User: A cysteine sits in a loop of my target site on RPB5, a DNA-directed RNA polymerase subunit homolog from African swine fever virus. I have a 73-residue minibinder design for it.

Target: MAMQKLFTYIYEFIEYRKMVLLEEKVPYDKFVQMVLNTGFFRINAETLNHGIVSVFIFGANGKYVHHGGDMRTLLTNTLNEKKHYEELILIVDKPVLSKKNILDIIVEQRAANPTIVINIYPYHLFCINIPKVSAIPKHKLITQEEAQEFLGREYLQPQDLMQISASDPPVVWLGGRPGDFVQIERPSETAMHAVVIRFITKSKI

Starting binder: GLTIKEIEKRYDKLFEKYAEDSDEMSDKELYQLLSYAKILAEYKKEMGENEEETWLLYLHADLKEFIEERRNQ

Folding the sequences together gives this model.
Amino acid sequence: MAMQKLFTYIYEFIEYRKMVLLEEKVPYDKFVQMVLNTGFFRINAETLNHGIVSVFIFGANGKYVHHGGDMRTLLTNTLNEKKHYEELILIVDKPVLSKKNILDIIVEQRAANPTIVINIYPYHLFCINIPKVSAIPKHKLITQEEAQEFLGREYLQPQDLMQISASDPPVVWLGGRPGDFVQIERPSETAMHAVVIRFITKSKI
Amino acid sequence: GLTIKEIEKRYDKLFEKYAEDSDEMSDKELYQLLSYAKILAEYKKEMGENEEETWLLYLHADLKEFIEERRNQ
């Protein structure tokens, strides 16, 4: 189980989203032991709006990613804790994203909890620190007002914009959701920097 | 020549080592991973798998910066 970079960068991801940890970090060895022994490691963080984001890092072959009933029980119990959850982030081995029994539970829990965002992502999205790689174009979320001002200046409609998936790596790191707009700054062959705006769309999962 | 499936298997092993023990990787292993990330990104582009292509290009960039940083130590 290759978890060192995931462990390092998940805390940088939390910092990048401007969230504050609710518990102290554990040593890497304890993180690995918890994933192997209990099936997951959980990180709780508070947003700027004082909501809670819980990150669950699941082991590749544990019961929670093998049996839908165990996943259902875990998520149901978590959401019944009467906390101001904004988002649950489930980080899994990539093959889990093809398991219908697991994905059906995610759909079920989203329907039961429409005010809470529930996302599931593969490990690899957290194995590099996307914002810190200098060759990667800078991405930022812009407001609806900022987007409409751009569209007005350019005589464009939202449907004229290129799209970017909510599961695209820079969007995941930003916390962008379907309906949001992302500004991308990239080098141009004819200008030092080109700015484009893309519309965030629903991911396949 | 290797098939895409064979390249994916080799990529998976090298990426696993990168994710867990990048400091223990040889230069040969790092350059192989760099090359496989680029080859697989081009394949994913041809298959219309834009999210996978984007990830692989970002990994390729991360690997280049990692290799450069190690050489300057």

How do the two meet?

Model: The binder's first helix lies against the target's N-terminal residues and that cysteine, C127. Its third helix runs across target I128, V133, I136 and P170. All the structures and mutation effects I describe come from computation, with no experimental measurement behind them. Each variant is compared with the best design so far, initially your starting sequence.

User: What does S22F do, in the loop after the first helix?

Model: It is expected to hurt a great deal. The serine hydrogen-bonds to target K5, whereas phenylalanine can only rest against that lysine. Binder E51 and E65 also lose a hydrogen bond each. A small polar group probably suits the charged tip of the lysine better than a ring does.

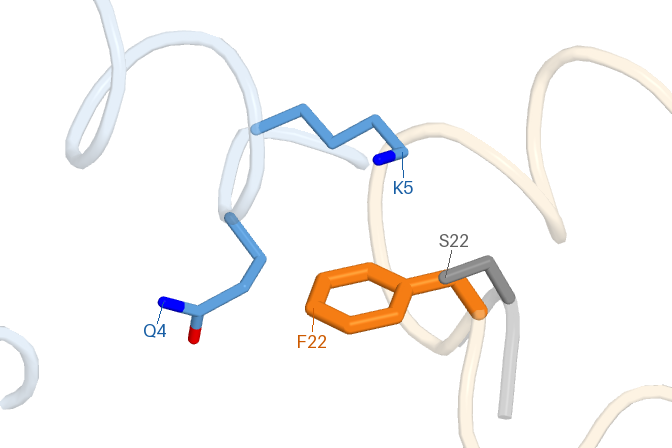
S22F beside target Q4 and K5, with the old side chain in gray, the new one in orange and target residues in blue. Only one of the repeated predictions is pictured each time, with dashes for its possible hydrogen bonds; some don't hold up in repeat predictions, and the text doesn't count them.

User: And D62M, in the third helix?

Model: The predicted effect is strongly negative. The aspartate lies against target I128 and V133, so methionine might seem a natural match. However, the variant cannot be placed on the target with confidence, which leaves no reliable contacts to explain the result.

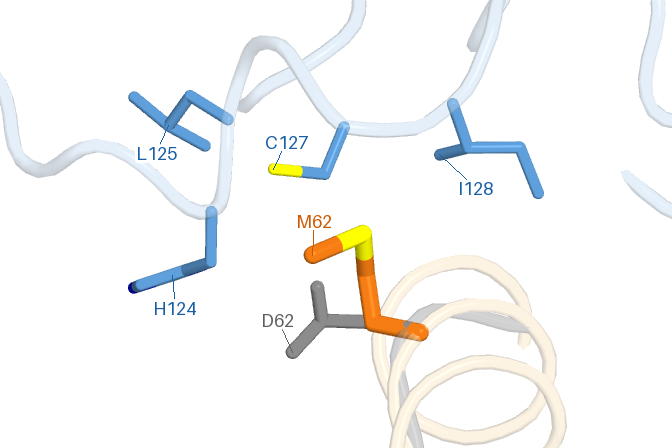
D62M near target H124, L125, C127 and I128, with the old binder overlaid on the new pose.

User: What about Y18W, in the first helix?

Model: This mutation is expected to hurt slightly. Either ring lies against target K5. Elsewhere, binder A19 and T54 gain contacts while E65 loses touch with target V133, so no single cause stands out.

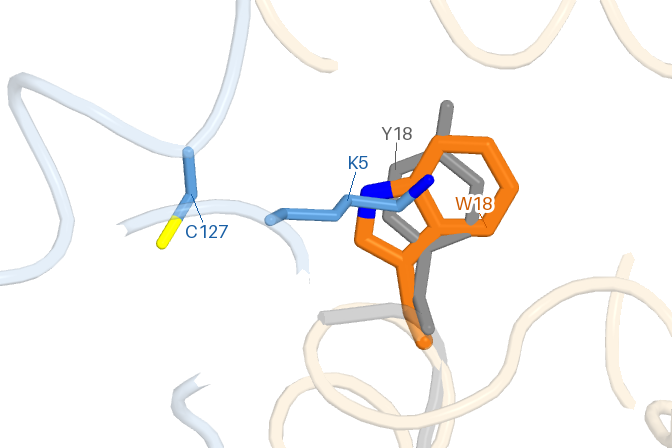
Y18W with target K5 and C127.

User: How does E65L fare, late in the third helix?

Model: Its predicted effect is negative. The glutamate touches target V133 and hydrogen-bonds to the S134 side chain and the backbone of S134 and A135. Leucine cannot form those bonds and finds no lasting contact, which suggests that this target loop needs a polar partner.

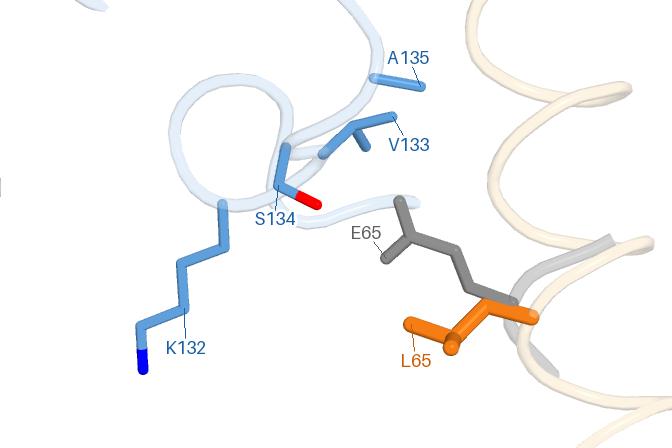
E65L beside target K132, V133, S134 and A135.

User: And E51N, at the other end of that helix?

Model: The predicted effect is neutral. Glutamate hydrogen-bonds to target S165 and S167, while the shorter asparagine only grazes S167. Those bonds apparently add little, perhaps because water can satisfy the serines equally well. The binder keeps E51.

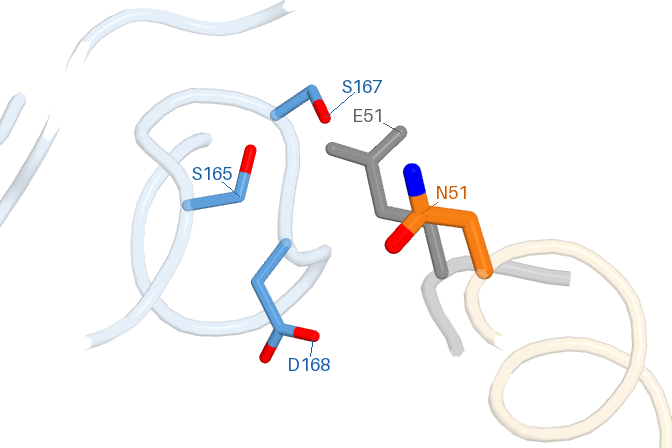
E51N with target S165, S167 and D168.

User: What happens with F15G, in the first helix?

Model: It is expected to hurt badly. The phenylalanine covers target H124 and C127, and glycine has no side chain to take over. Binder S22 also loses its bond to target K5. Both the missing ring and glycine's tendency to loosen helices may contribute.

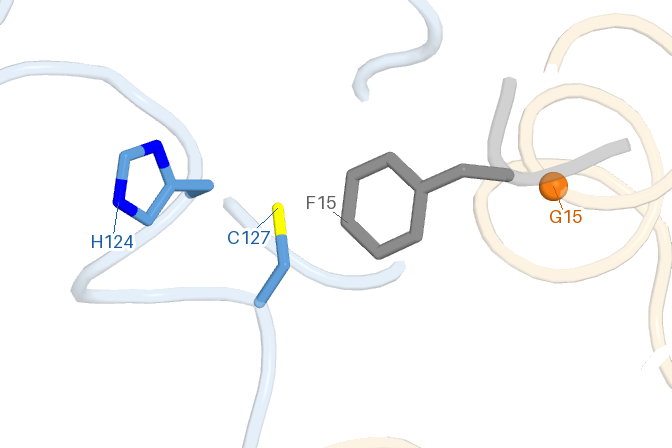
F15G facing target H124 and C127.

User: One turn along, what does A19F do?

Model: A large negative effect is predicted. The alanine's backbone hydrogen-bonds to the backbone of target K5. Phenylalanine touches target M3, K5, L6 and C127, but that bond disappears, as do those from binder E20 to the backbone of target M3 and Q4. The ring probably wedges apart chains that need to sit close.

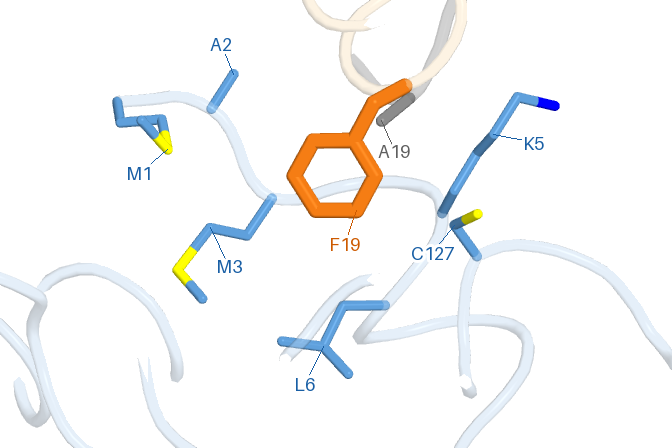
A19F among target M1, A2, M3, K5, L6 and C127.

User: And A19S at the same position?

Model: It is expected to make little difference. Serine keeps the backbone bond to target K5 and adds one to Q4. It seems small enough to preserve the close approach, but the extra bond brings no clear benefit, so A19 stays.

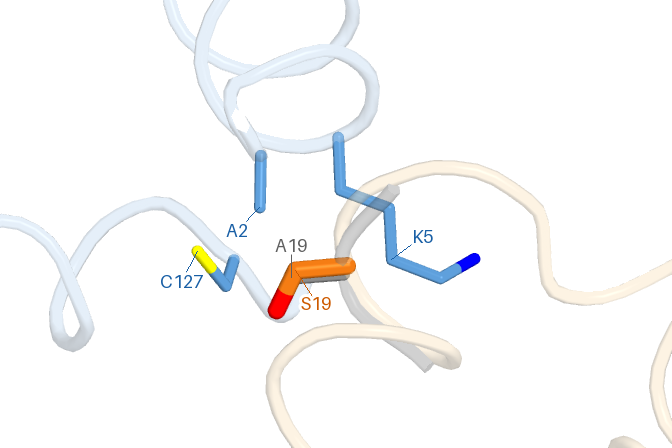
A19S with target A2, K5 and C127.

User: What about E52D, early in the third helix?

Model: This one is expected to help slightly. Both acids form a salt bridge with target K94. The shorter aspartate may give up less freedom in doing so, though the contacts don't settle that. The E52D variant becomes the best design so far.

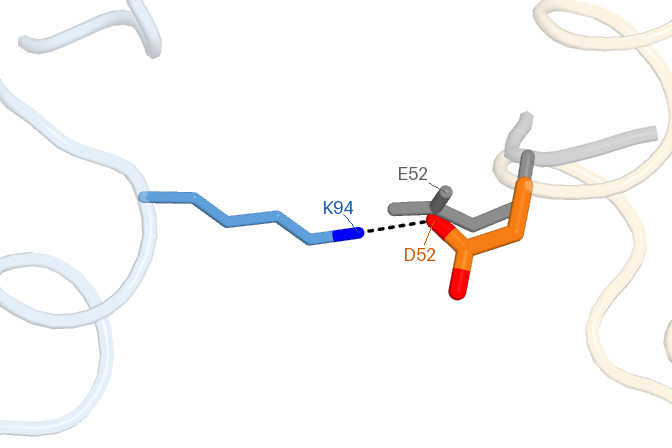
E52D opposite target K94.

User: On that background, what does E16W do in the first helix?

Model: Essentially no change is predicted. Glutamate touches target A2, whereas tryptophan reaches target Y123 and C127. Meanwhile binder S22 loses its bond to target K5, and binder Y58 its contact with target P169. The gains and losses may cancel, and the mutation is not kept.

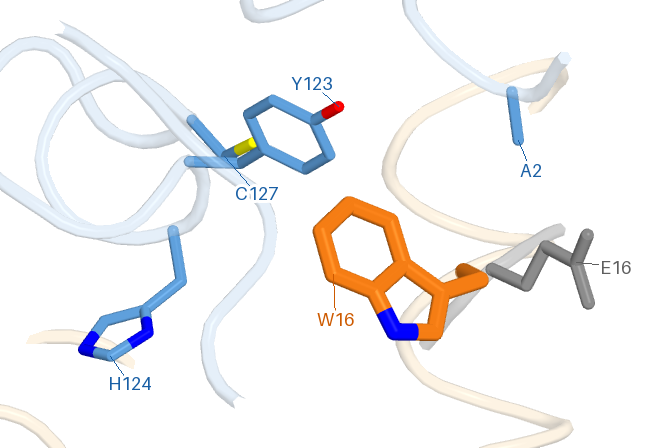
E16W with target A2, Y123, H124 and C127.

User: And the charge reversal K13E, in the same helix?

Model: It is expected neither to help nor to hurt. Neither residue makes a lasting contact with the target. A hydrogen bond from binder W55 to the backbone of target H124, present in the best design so far, disappears at no evident cost. K13 remains.

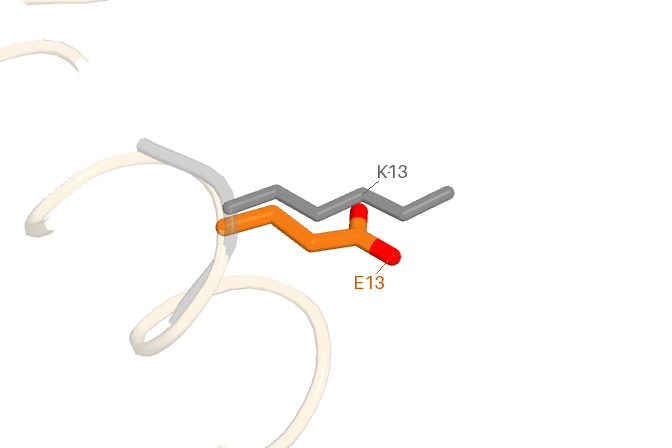
K13E, with no target residue near enough to be drawn.

User: How does Y18D compare?

Model: The predicted effect is negative, and large. Aspartate makes a salt bridge with target K5 in place of the ring's packing. However, binder F15 loses contact with target H124, and binder E20 loses its bonds to the backbone of target M3 and Q4. Since tryptophan costs only a little here, an aromatic ring may help seat this helix in a way that a charge pair cannot.

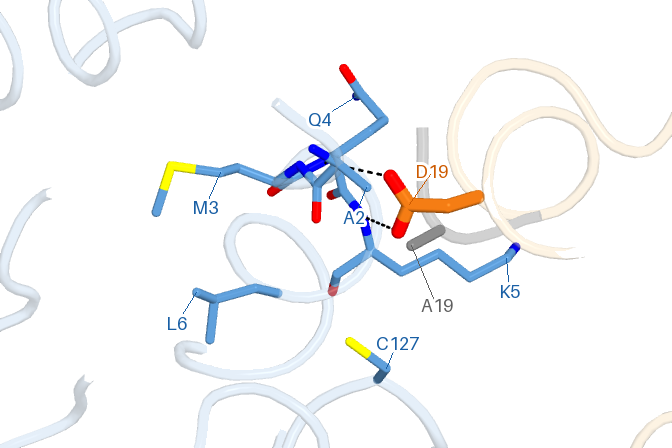
A19D among target A2, M3, Q4, K5, L6 and C127.

User: To separate the two aspartate variants, what does A19D itself do?

Model: A19D is also expected to hurt severely. Where alanine bonds only to the backbone of target K5, aspartate bonds to that of M3, Q4 and K5. But binder E20 loses its bond to target M3, and binder F15 comes away from target H124 and C127. The new acid may compete with its neighbor and shift the helix. Of the residues tried here, only small, uncharged ones are tolerated. Neither A19D nor Y18D is carried forward.

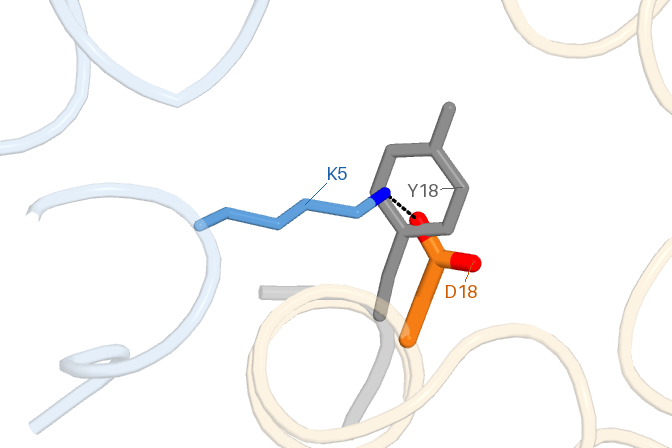
Y18D beside target K5.

User: What does W55F do, in the third helix?

Model: Its predicted effect is positive. Tryptophan lies against target H124, I128 and P169 and bonds to the H124 backbone. Phenylalanine gives up that bond and P169, settling against target H124, L125 and I128, while binder A19 gains contact with target C127. The smaller ring may fit this largely nonpolar patch more closely. W55F joins E52D in the best design so far.

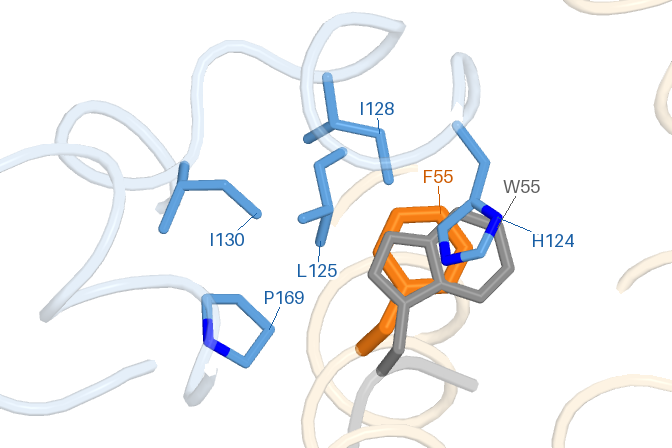
W55F with target H124, L125, I128, I130 and P169.

User: And Y58F, one turn further on?

Model: The predicted effect is about nil. Both rings touch target I130, V133, I136 and P170, so the tyrosine hydroxyl appears dispensable on this hydrophobic surface. The binder retains Y58.

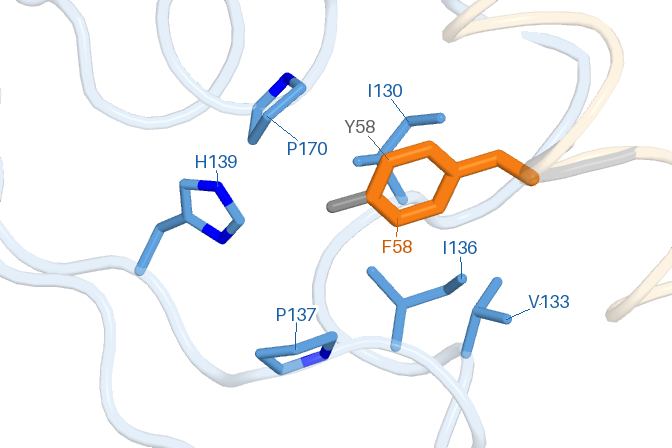
Y58F among target I130, V133, I136, P137, H139 and P170.

User: What about Y58M?

Model: It is expected to leave things much as they are. Methionine keeps the contacts with target I130, I136 and P170, though not V133, and binder L59 and A61 lose their contacts. A sizeable hydrophobic side chain seems sufficient here, with or without a ring. Tyrosine stays.

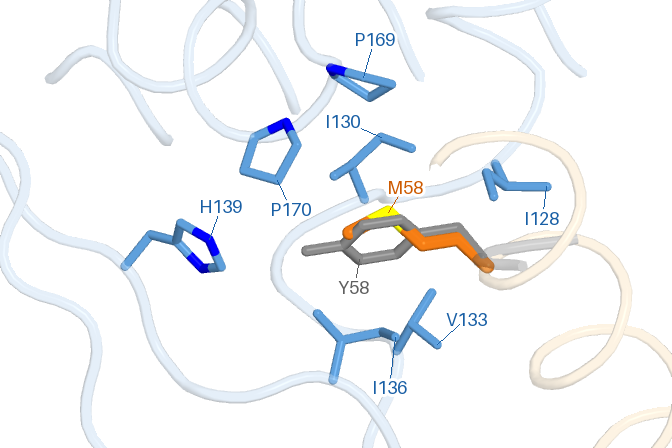
Y58M with target I128, I130, V133, I136 and P170.

User: What does K28E do, in the second helix?

Model: It is expected to help, and it is carried forward. Neither lysine nor glutamate touches the target consistently, so the contacts don't explain the gain. Longer-range electrostatics or an effect on the binder's own fold is possible, but the neutral K13E result argues against a general reward for negative charge.

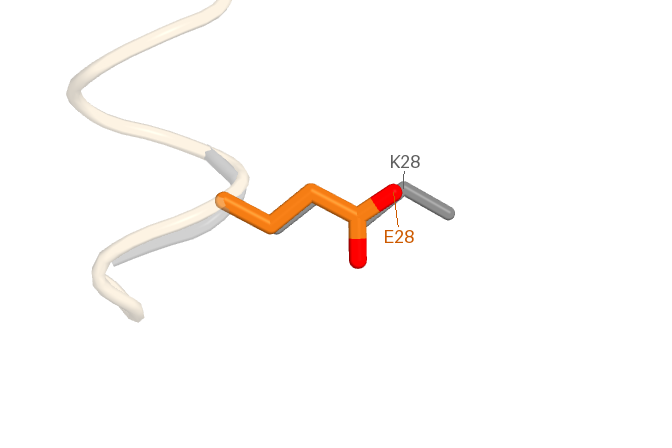
K28E, with no target residue close enough to be shown.

User: Which design comes out best overall?

Model: The one carrying K28E+E52D+W55F. Relative to the start, the predicted effect is strongly positive, and the interface is modelled with confidence.

Its sequence is: GLTIKEIEKRYDKLFEKYAEDSDEMSDEELYQLLSYAKILAEYKKEMGENEDETFLLYLHADLKEFIEERRNQ

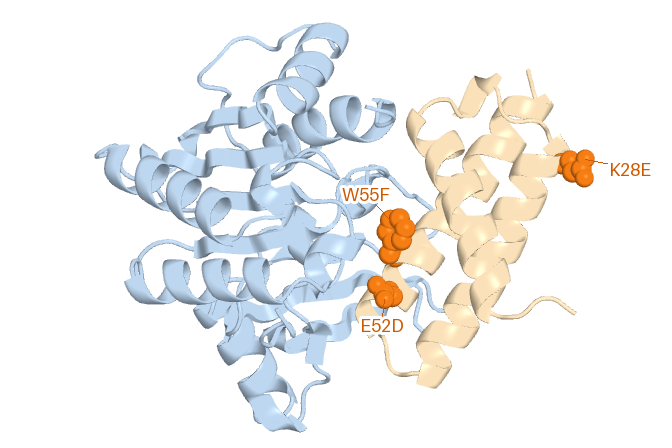
The whole final complex, with the target in pale blue, the binder in pale orange and the side chains of K28E+E52D+W55F as orange spheres.

User: So what does this target want from a binder?

Model: The predictions favor a hydrophobic center with well-fitted side chains. Binder F15 covers target H124 and C127. At binder position 55, phenylalanine suits target H124, L125 and I128 better than tryptophan does, while tyrosine, phenylalanine or methionine at 58 can cover target I130, I136 and P170.

Around target K5, they favor a binder with an aromatic ring at 18, a small uncharged residue at 19 and serine at 22, leaving E20 free to bond to the target's N-terminal backbone. Elsewhere they favor acids: binder D52 against target K94, binder E65 against target S134, and, for less clear reasons, binder D62 and E28.

They disfavor removing the binder's rings at 15 or 18, putting bulk or negative charge at 19, and replacing its polar residues at 22, 62 or 65 with hydrophobic ones. A new salt bridge or extra hydrogen bonds are not expected to help when neighboring residues lose their hold on the target in exchange.